Scientist: The target is monomethylamine corrinoid protein 2 (mtmC2) from Methanosarcina mazei: MTNTEIFNKLTNAIVTQDIAGCAKLTQEALDAGISPLDIITKGLSPGMKIIGDKFEAAEIFLPQIMMSGKAMSSAMEILTPELEKTKVEGEEGTGLAITFVAEGDIHDIGHRLVTTMLGANGFDILDLGVDVLNETVIEEAAKRKGQKIILVGSALMTTSMLGQKDLMDRLREENLRDSVKCMFGGAPVSDKWIDEIGADATAENAAEAAKVALNVMK

The starting antibody Fv, with its heavy chain (HC) and light chain (LC) each numbered sequentially, is: VH: QVQLVESGGGVVQPGRSLRLSCAASGFTFSRYAMHWVRQAPGKGLEWVAVISFHGDYKYSVDSVKGRFTISRDNSKNTLFLQMNSLRAEDTAVYYCARYTWDSGAFDVWGQGTTVTVSS VL: QSVLTQPPSVSAAPGQKVTISCSGSSSNIGKNYVYWYQQLPGTAPKLLIYDNNKRPSGIPDRFSGSKSGTSTTLGITGLQTGDEADYYCGAWDSSLSAWVFGGGTKLTVL

In silico complex, binder last:
Amino acid sequence: MTNTEIFNKLTNAIVTQDIAGCAKLTQEALDAGISPLDIITKGLSPGMKIIGDKFEAAEIFLPQIMMSGKAMSSAMEILTPELEKTKVEGEEGTGLAITFVAEGDIHDIGHRLVTTMLGANGFDILDLGVDVLNETVIEEAAKRKGQKIILVGSALMTTSMLGQKDLMDRLREENLRDSVKCMFGGAPVSDKWIDEIGADATAENAAEAAKVALNVMK
Amino acid sequence: QVQLVESGGGVVQPGRSLRLSCAASGFTFSRYAMHWVRQAPGKGLEWVAVISFHGDYKYSVDSVKGRFTISRDNSKNTLFLQMNSLRAEDTAVYYCARYTWDSGAFDVWGQGTTVTVSS
Amino acid sequence: QSVLTQPPSVSAAPGQKVTISCSGSSSNIGKNYVYWYQQLPGTAPKLLIYDNNKRPSGIPDRFSGSKSGTSTTLGITGLQTGDEADYYCGAWDSSLSAWVFGGGTKLTVL
């Protein structure tokens, strides 16, 4: 079985809520010598993008996306120990990552993956979860003014991207913009959009997000 | 202490309405999807409905779709089930249940509130 | 009829071991994780086993779960009279797009 065939099967397992199959295929991919990063970025994450697009189009509903999320979580239980073997230890703390999924967006799995990867790379984590109001993000950042903070927002639907602009505008209005770094990811998010809203960075996938966040916090 | 407490059950005639409430305490309510699960007398468990963390997304099983509406008020830590056009087969103990994405399970249940639909 | 099939009752003496079976299909147990719930008389269900074989904090290790193919088994060792309850298996069903449960098994400790 080629690596492309394995990745396609992993993607399909996510899309069809095949939780046991996803875990099995993930272990088989590891046993075949495929890196945890490639399994995530080429197999699992594309599945979550497909399921998110279907959810936005009302082709699937809340229970199906919740179960695709469980399939991803079962794979990450296998992959997280392997990722931690390559962890670089931070001495004084890399900083606090405040992770969240924008209001009106329920794509929890990309969020969990980003959060896991950030923790594995030495960040302290404040995980706000999904469907998070911008006001909540502002409040948590304001409480911790003076700390090394990166806000890591996942906007996985086109409709939730406008909330990123609102967050950036409100950070400026509250005099918090210079107190935090801001990184946004997700399928609709582009470098042009990041520049337009005045954020610090984006990444193509969750594993790259951790590398980008480390660089931004230097 | 993590706790869920249902209320609002009662005896009603077919075609009438009831609104169930579930008061949550001891945890950050807005971080959890919430469910209703029911149990008819002498029968097993039946999943009824789910609502997302802030209420933007909802889903109900076909047998109650269009009749039951799940909702929540996070400022009051309260989950609701509006039950319209009640039928005899809706007679059950109704439980609210907390769902965690990590376990994929209904990890905290309330004590239940009884709904009886009879002539 | 329940989507998942359990025996209606099982019994064993205090101190003995009992197993409770649960059978499903490829669309539920075959693809998805299995959960077990304990319902003591007159009370709400309580999560006993999640993700096939994991125990929540506070559940003693004399409760165990296993899964093979489209079937799952709850094992209880060192039976106590306080274990008399109804036991339900549960899983997501991908074809029905619903959480489904067994009909329940009444455990009697004689």

Colleague: All structures and outcomes here are computed, not measured.

Scientist: What do HC T100D, W101L and D102Y do in the first trial?

Colleague: Predicted binding is about the same, so the starting design remains our template, the design we build on. HC Leu101 gives up the tryptophan's packing against target Met66 and Ile106. HC Tyr102 keeps a backbone hydrogen bond to target Lys70 but loses the salt bridge to target Arg112. The contacts don't explain why this costs so little.

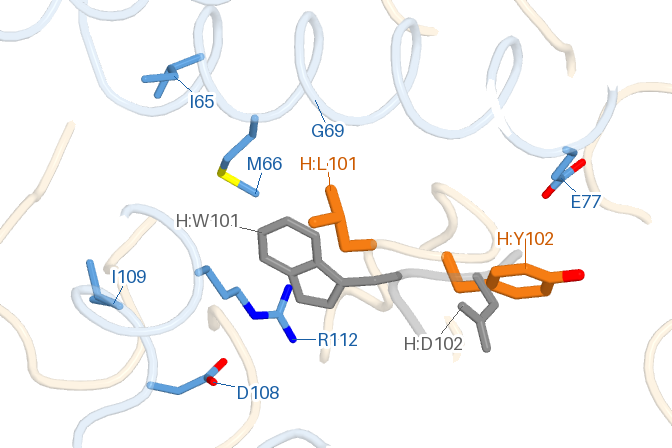
HC W101L and D102Y near target Met66 and Arg112, with old side chains gray, new ones orange and target residues blue. These views use one predicted model apiece and draw its polar contacts as dashes; a bond that most other predictions lack is treated as absent in the text.

Scientist: What about HC F53Y alone?

Colleague: No real change is predicted, and the template stays. The ring moves from target Val130 to Ile106 and Asp108, and the tyrosine hydrogen-bonds to that aspartate. Backbone hydrogen bonds to target Lys70 and Ile19 disappear elsewhere, perhaps offsetting this.

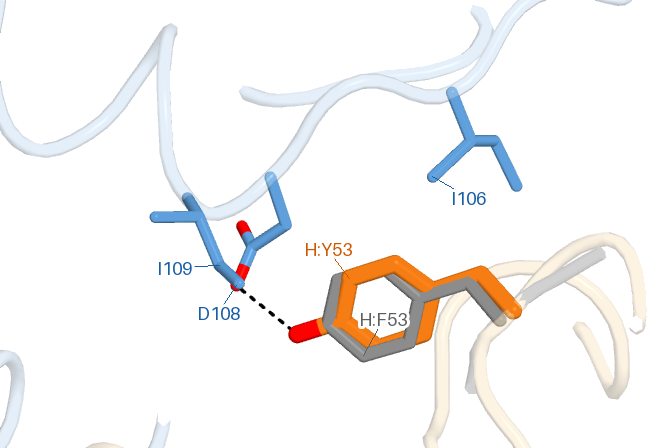
HC F53Y near target Ile106 and Asp108, with the old binder overlaid on the new pose.

Scientist: Suppose we combine HC S30R, R31S, T100H, W101D and D102Y?

Colleague: That design is predicted to bind worse and is dropped. HC His100 gains contact with target Ile106, and HC Tyr102 trades the aspartate's salt bridge for packing around target Arg112. The antibody also sits differently, so no single substitution can be blamed.

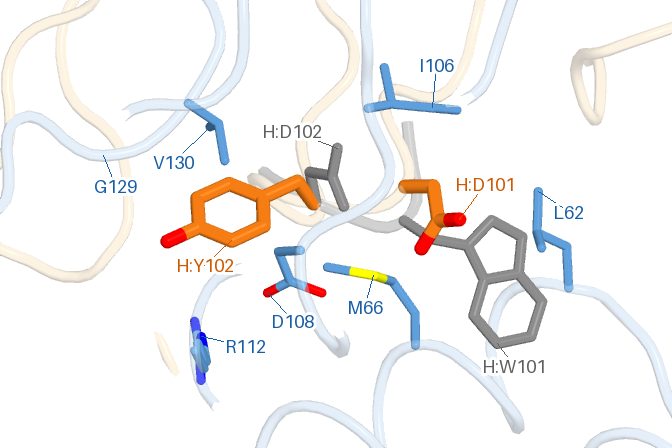
HC D102Y and W101D near target Met66, Ile106 and Arg112, with the old binder overlaid on the new pose.

Scientist: And just HC S30R, W101D and D102Y?

Colleague: Predicted binding is level with the template, which stays. HC Arg30 forms a salt bridge with target Asp131, where serine made no lasting contact. HC Asp101 hydrogen-bonds to target His107. These additions may balance the lost tryptophan packing and the lost bridge to target Arg112.

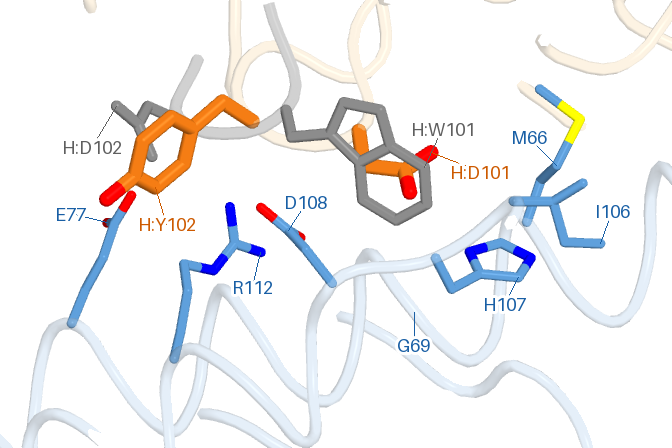
HC W101D and D102Y near target Met66, His107 and Arg112.

Scientist: What if HC S30R, W101D and D102Y come with HC F53Y and H54S?

Colleague: That is a predicted gain, and all five enter the template. HC Tyr53 extends the ring's contact from target Val130 to Asp105, Ile106 and His107, and hydrogen-bonds to that histidine's backbone. HC Ser54 lets go of target Asp131, whose backbone now bonds to HC Arg30. The smaller serine may let the tyrosine settle against this loop, but this trial doesn't isolate either.

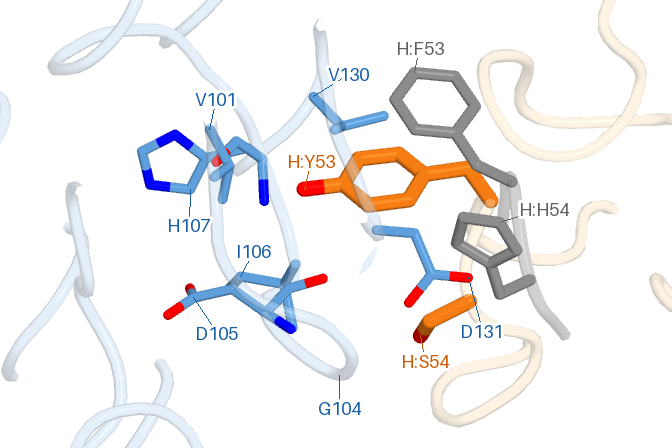
HC F53Y and H54S near target Asp105, Ile106, His107 and Val130.

Scientist: How does HC Y53K fare on that template?

Colleague: It is predicted to bind about equally well, so tyrosine stays. HC Lys53 replaces ring packing with a salt bridge to target Asp108 and a backbone hydrogen bond to target Asp105. On this acidic loop, charge pairing can apparently stand in for packing.

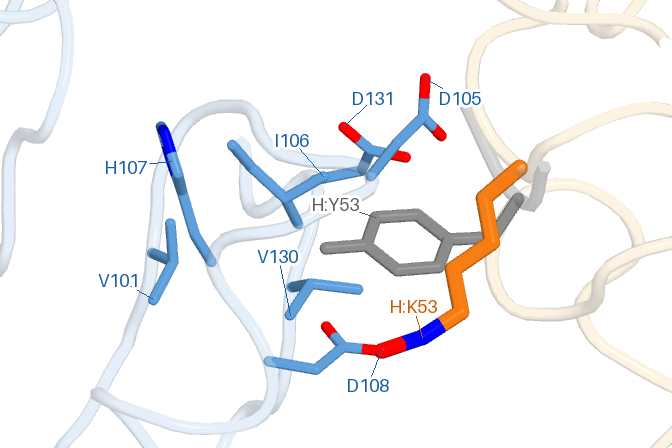
HC Y53K near target Asp105 and Asp108.

Scientist: And HC Y53F with G104A?

Colleague: The prediction hardly moves, and neither is kept. HC Phe53 retains the loop packing but loses the hydrogen bond to target His107. HC Ala104 adds a methyl group and rests against target Lys70, which glycine only grazed.

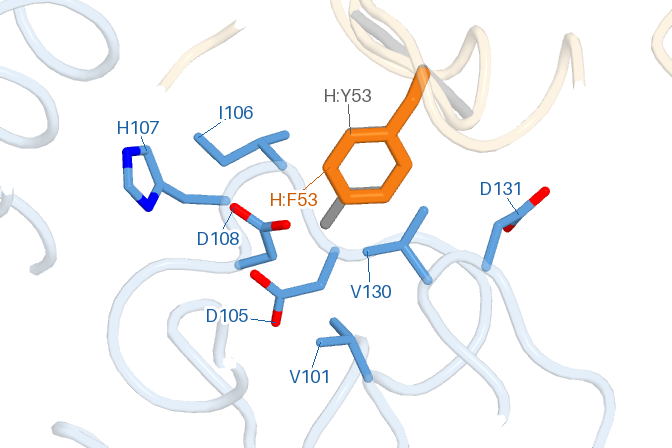
HC Y53F near target Ile106, His107 and Val130.

Scientist: What comes of HC R31S, Y53F and S54H?

Colleague: Predicted binding is similar, leaving the template unchanged. HC Ser31 loses arginine's contacts with target Leu128 and Val130, and HC Phe53 shifts onto target Asp108. It and HC His54 both hydrogen-bond to target Asp105, which may compensate.

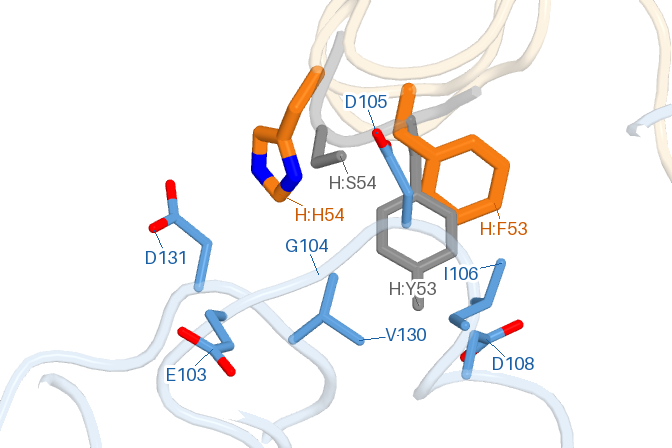
HC Y53F and S54H near target Gly104, Asp105 and Asp108.

Scientist: And HC Y53F and S54H with LC G90Q?

Colleague: Neither a gain nor a loss is predicted, so none carries forward. HC His54 bonds to target Asp105 and Asp131, while HC Phe53 packs less widely than tyrosine did. LC position 90 has no lasting target contact either way.

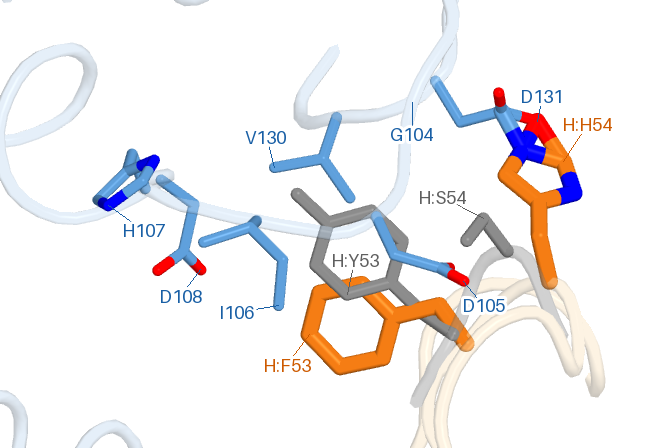
HC Y53F and S54H near target Asp105, Val130 and Asp131.

Scientist: What does HC A33V do?

Colleague: It is predicted to bind slightly better and joins the template. Alanine only brushed target Met66, whereas HC Val33 packs against it. The larger, branched side chain probably fills a little space beside the hydrophobic methionine.

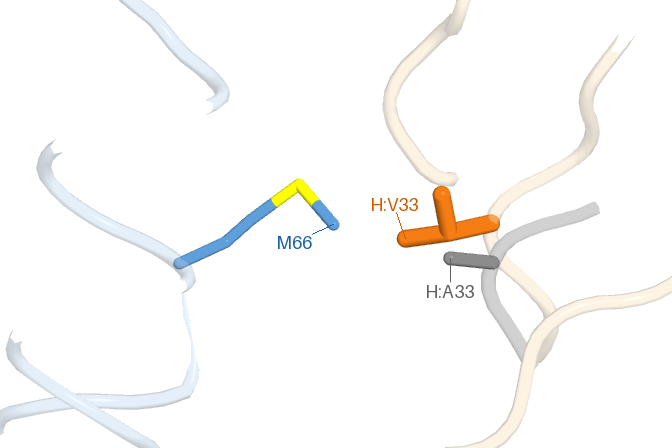
HC A33V beside target Met66.

Scientist: How about LC G90Q by itself?

Colleague: Predicted binding is essentially unchanged, so glycine stays. LC Gln90 still doesn't engage the target. Elsewhere, HC Arg30 gains a salt bridge to target Glu103 while HC Val33 loses its packing with target Met66, possibly an even trade.

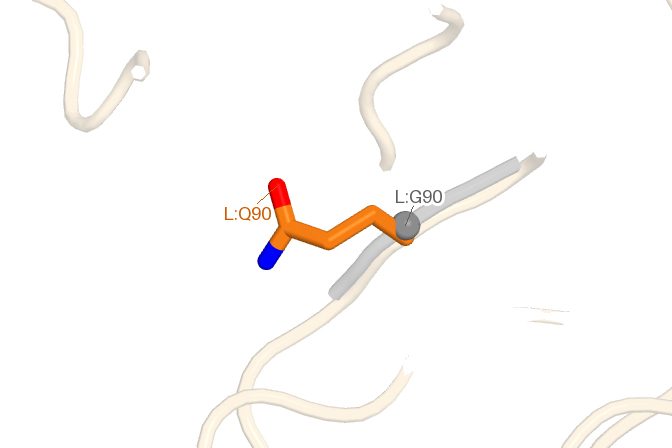
LC G90Q, with no target residue close enough to draw.

Scientist: And LC Y33D with K54R?

Colleague: The pair is predicted to make little difference and is not kept. LC Tyr33 lay against target Ile19, Lys70 and Ser74, and aspartate replaces that with a salt bridge to the lysine. LC Arg54 preserves the positive charge and the bridge to target Glu77.

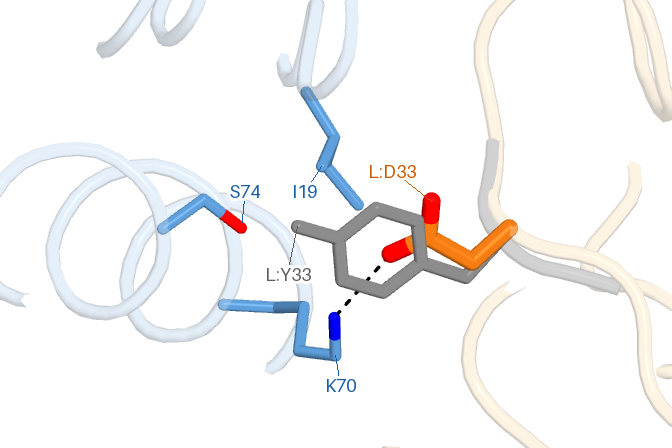
LC Y33D near target Ile19, Lys70 and Ser74.

Scientist: What happens with HC R31S, Y53F and G104A plus LC G90Q?

Colleague: Predicted binding holds steady, and the template stands. HC Ser31 loses arginine's hold on target Val130, while HC Ala104 gains contact with target Lys70. HC Phe53 covers target Ile106 and Val130 just as tyrosine does in this template, suggesting the hydroxyl matters little here.

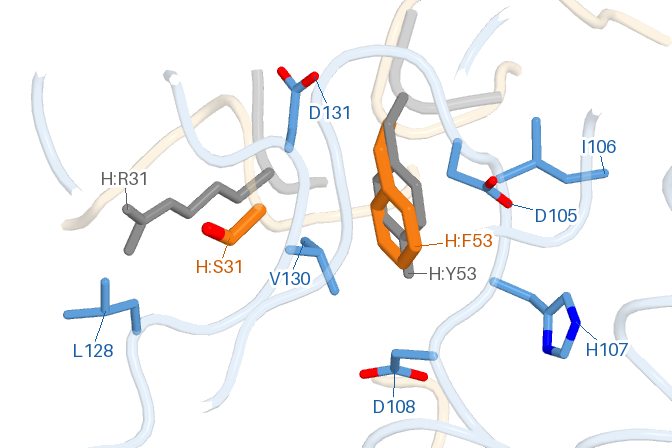
HC Y53F and R31S near target Ile106 and Val130.

Scientist: And HC R31S with T100Y?

Colleague: There is a slight predicted gain, and both enter the template. HC Ser31 again gives up a hydrogen bond and packing with target Val130, and HC Tyr100, like the threonine before it, makes no lasting contact. HC Arg30 gains a salt bridge to target Glu103, so the benefit may be indirect. That bridge also appeared with LC G90Q alone, though, so it isn't a full explanation.

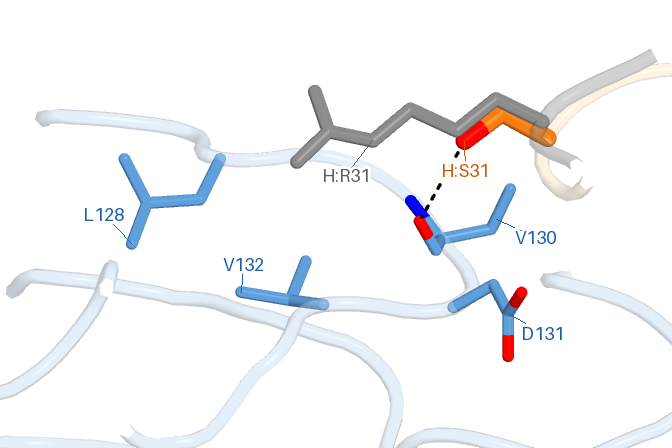
HC R31S near target Val130 and Asp131.

Scientist: What do HC Y53F and S54H do on this template?

Colleague: They bring a predicted loss and are dropped. HC His54 adds hydrogen bonds to target Gly104, Asp105 and Asp131, but HC Phe53 leaves target Val130. Also gone are HC Arg30's bridge to target Glu103 and the packing of HC Val50 and Tyr57 against target Met66 and Ile106, respectively. Those losses may outweigh the new bonds. The same pair was tolerated in earlier combinations, so its effect seems to depend on its surroundings.

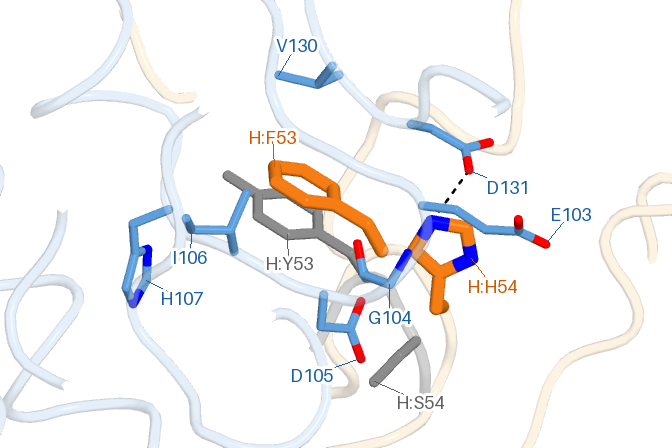
HC S54H and Y53F near target Gly104, Asp105, Ile106 and Asp131.

Scientist: Which design is best overall?

Colleague: The one carrying HC S30R, R31S, A33V, F53Y, H54S, T100Y, W101D and D102Y, with LC unchanged. It is predicted to bind far better than the start, though confidence in its modelled interface is moderate. Its sequence is: VH: QVQLVESGGGVVQPGRSLRLSCAASGFTFRSYVMHWVRQAPGKGLEWVAVISYSGDYKYSVDSVKGRFTISRDNSKNTLFLQMNSLRAEDTAVYYCARYYDYSGAFDVWGQGTTVTVSS VL: QSVLTQPPSVSAAPGQKVTISCSGSSSNIGKNYVYWYQQLPGTAPKLLIYDNNKRPSGIPDRFSGSKSGTSTTLGITGLQTGDEADYYCGAWDSSLSAWVFGGGTKLTVL

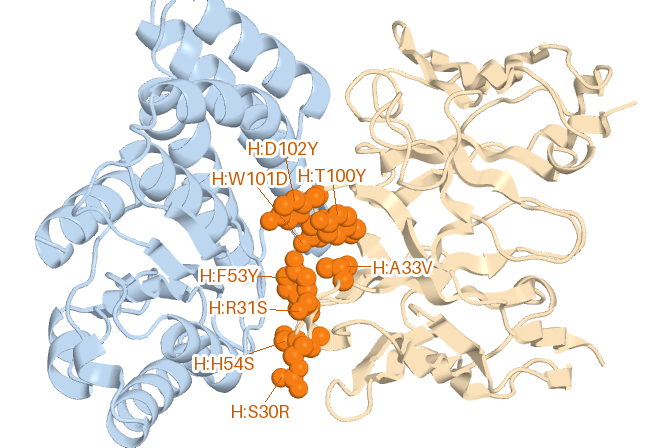
The final complex, with the target pale blue, the binder pale orange and side chains that differ from the start as orange spheres.

Scientist: So what does this target want from a binder?

Colleague: The predictions favor hydrophobic and aromatic cover over target Leu62, Pro63, Met66 and Met67. HC Val50, Tyr57, Tyr59 and Tyr99 and LC Trp92 and Trp99 supply it, though no trial varies them. HC Val33 extends it and is the only substitution with a predicted gain on its own.

Along the target's acidic loops, they favor a combination: a ring at HC 53 against target Ile106 and Val130, a small serine at HC 54, and a positive arginine at HC 30 pairing with target Glu103 and Asp131. The best design also keeps complementary charges, LC Asp51 with target Lys70 and LC Lys54 with target Glu77, and backbone bonds from LC Lys31 to target Ile19 and Ala20.

They argue against restoring phenylalanine and histidine together at HC 53 and 54 in that design, and against adding contacts at the price of a shifted pose or lost packing at neighboring positions.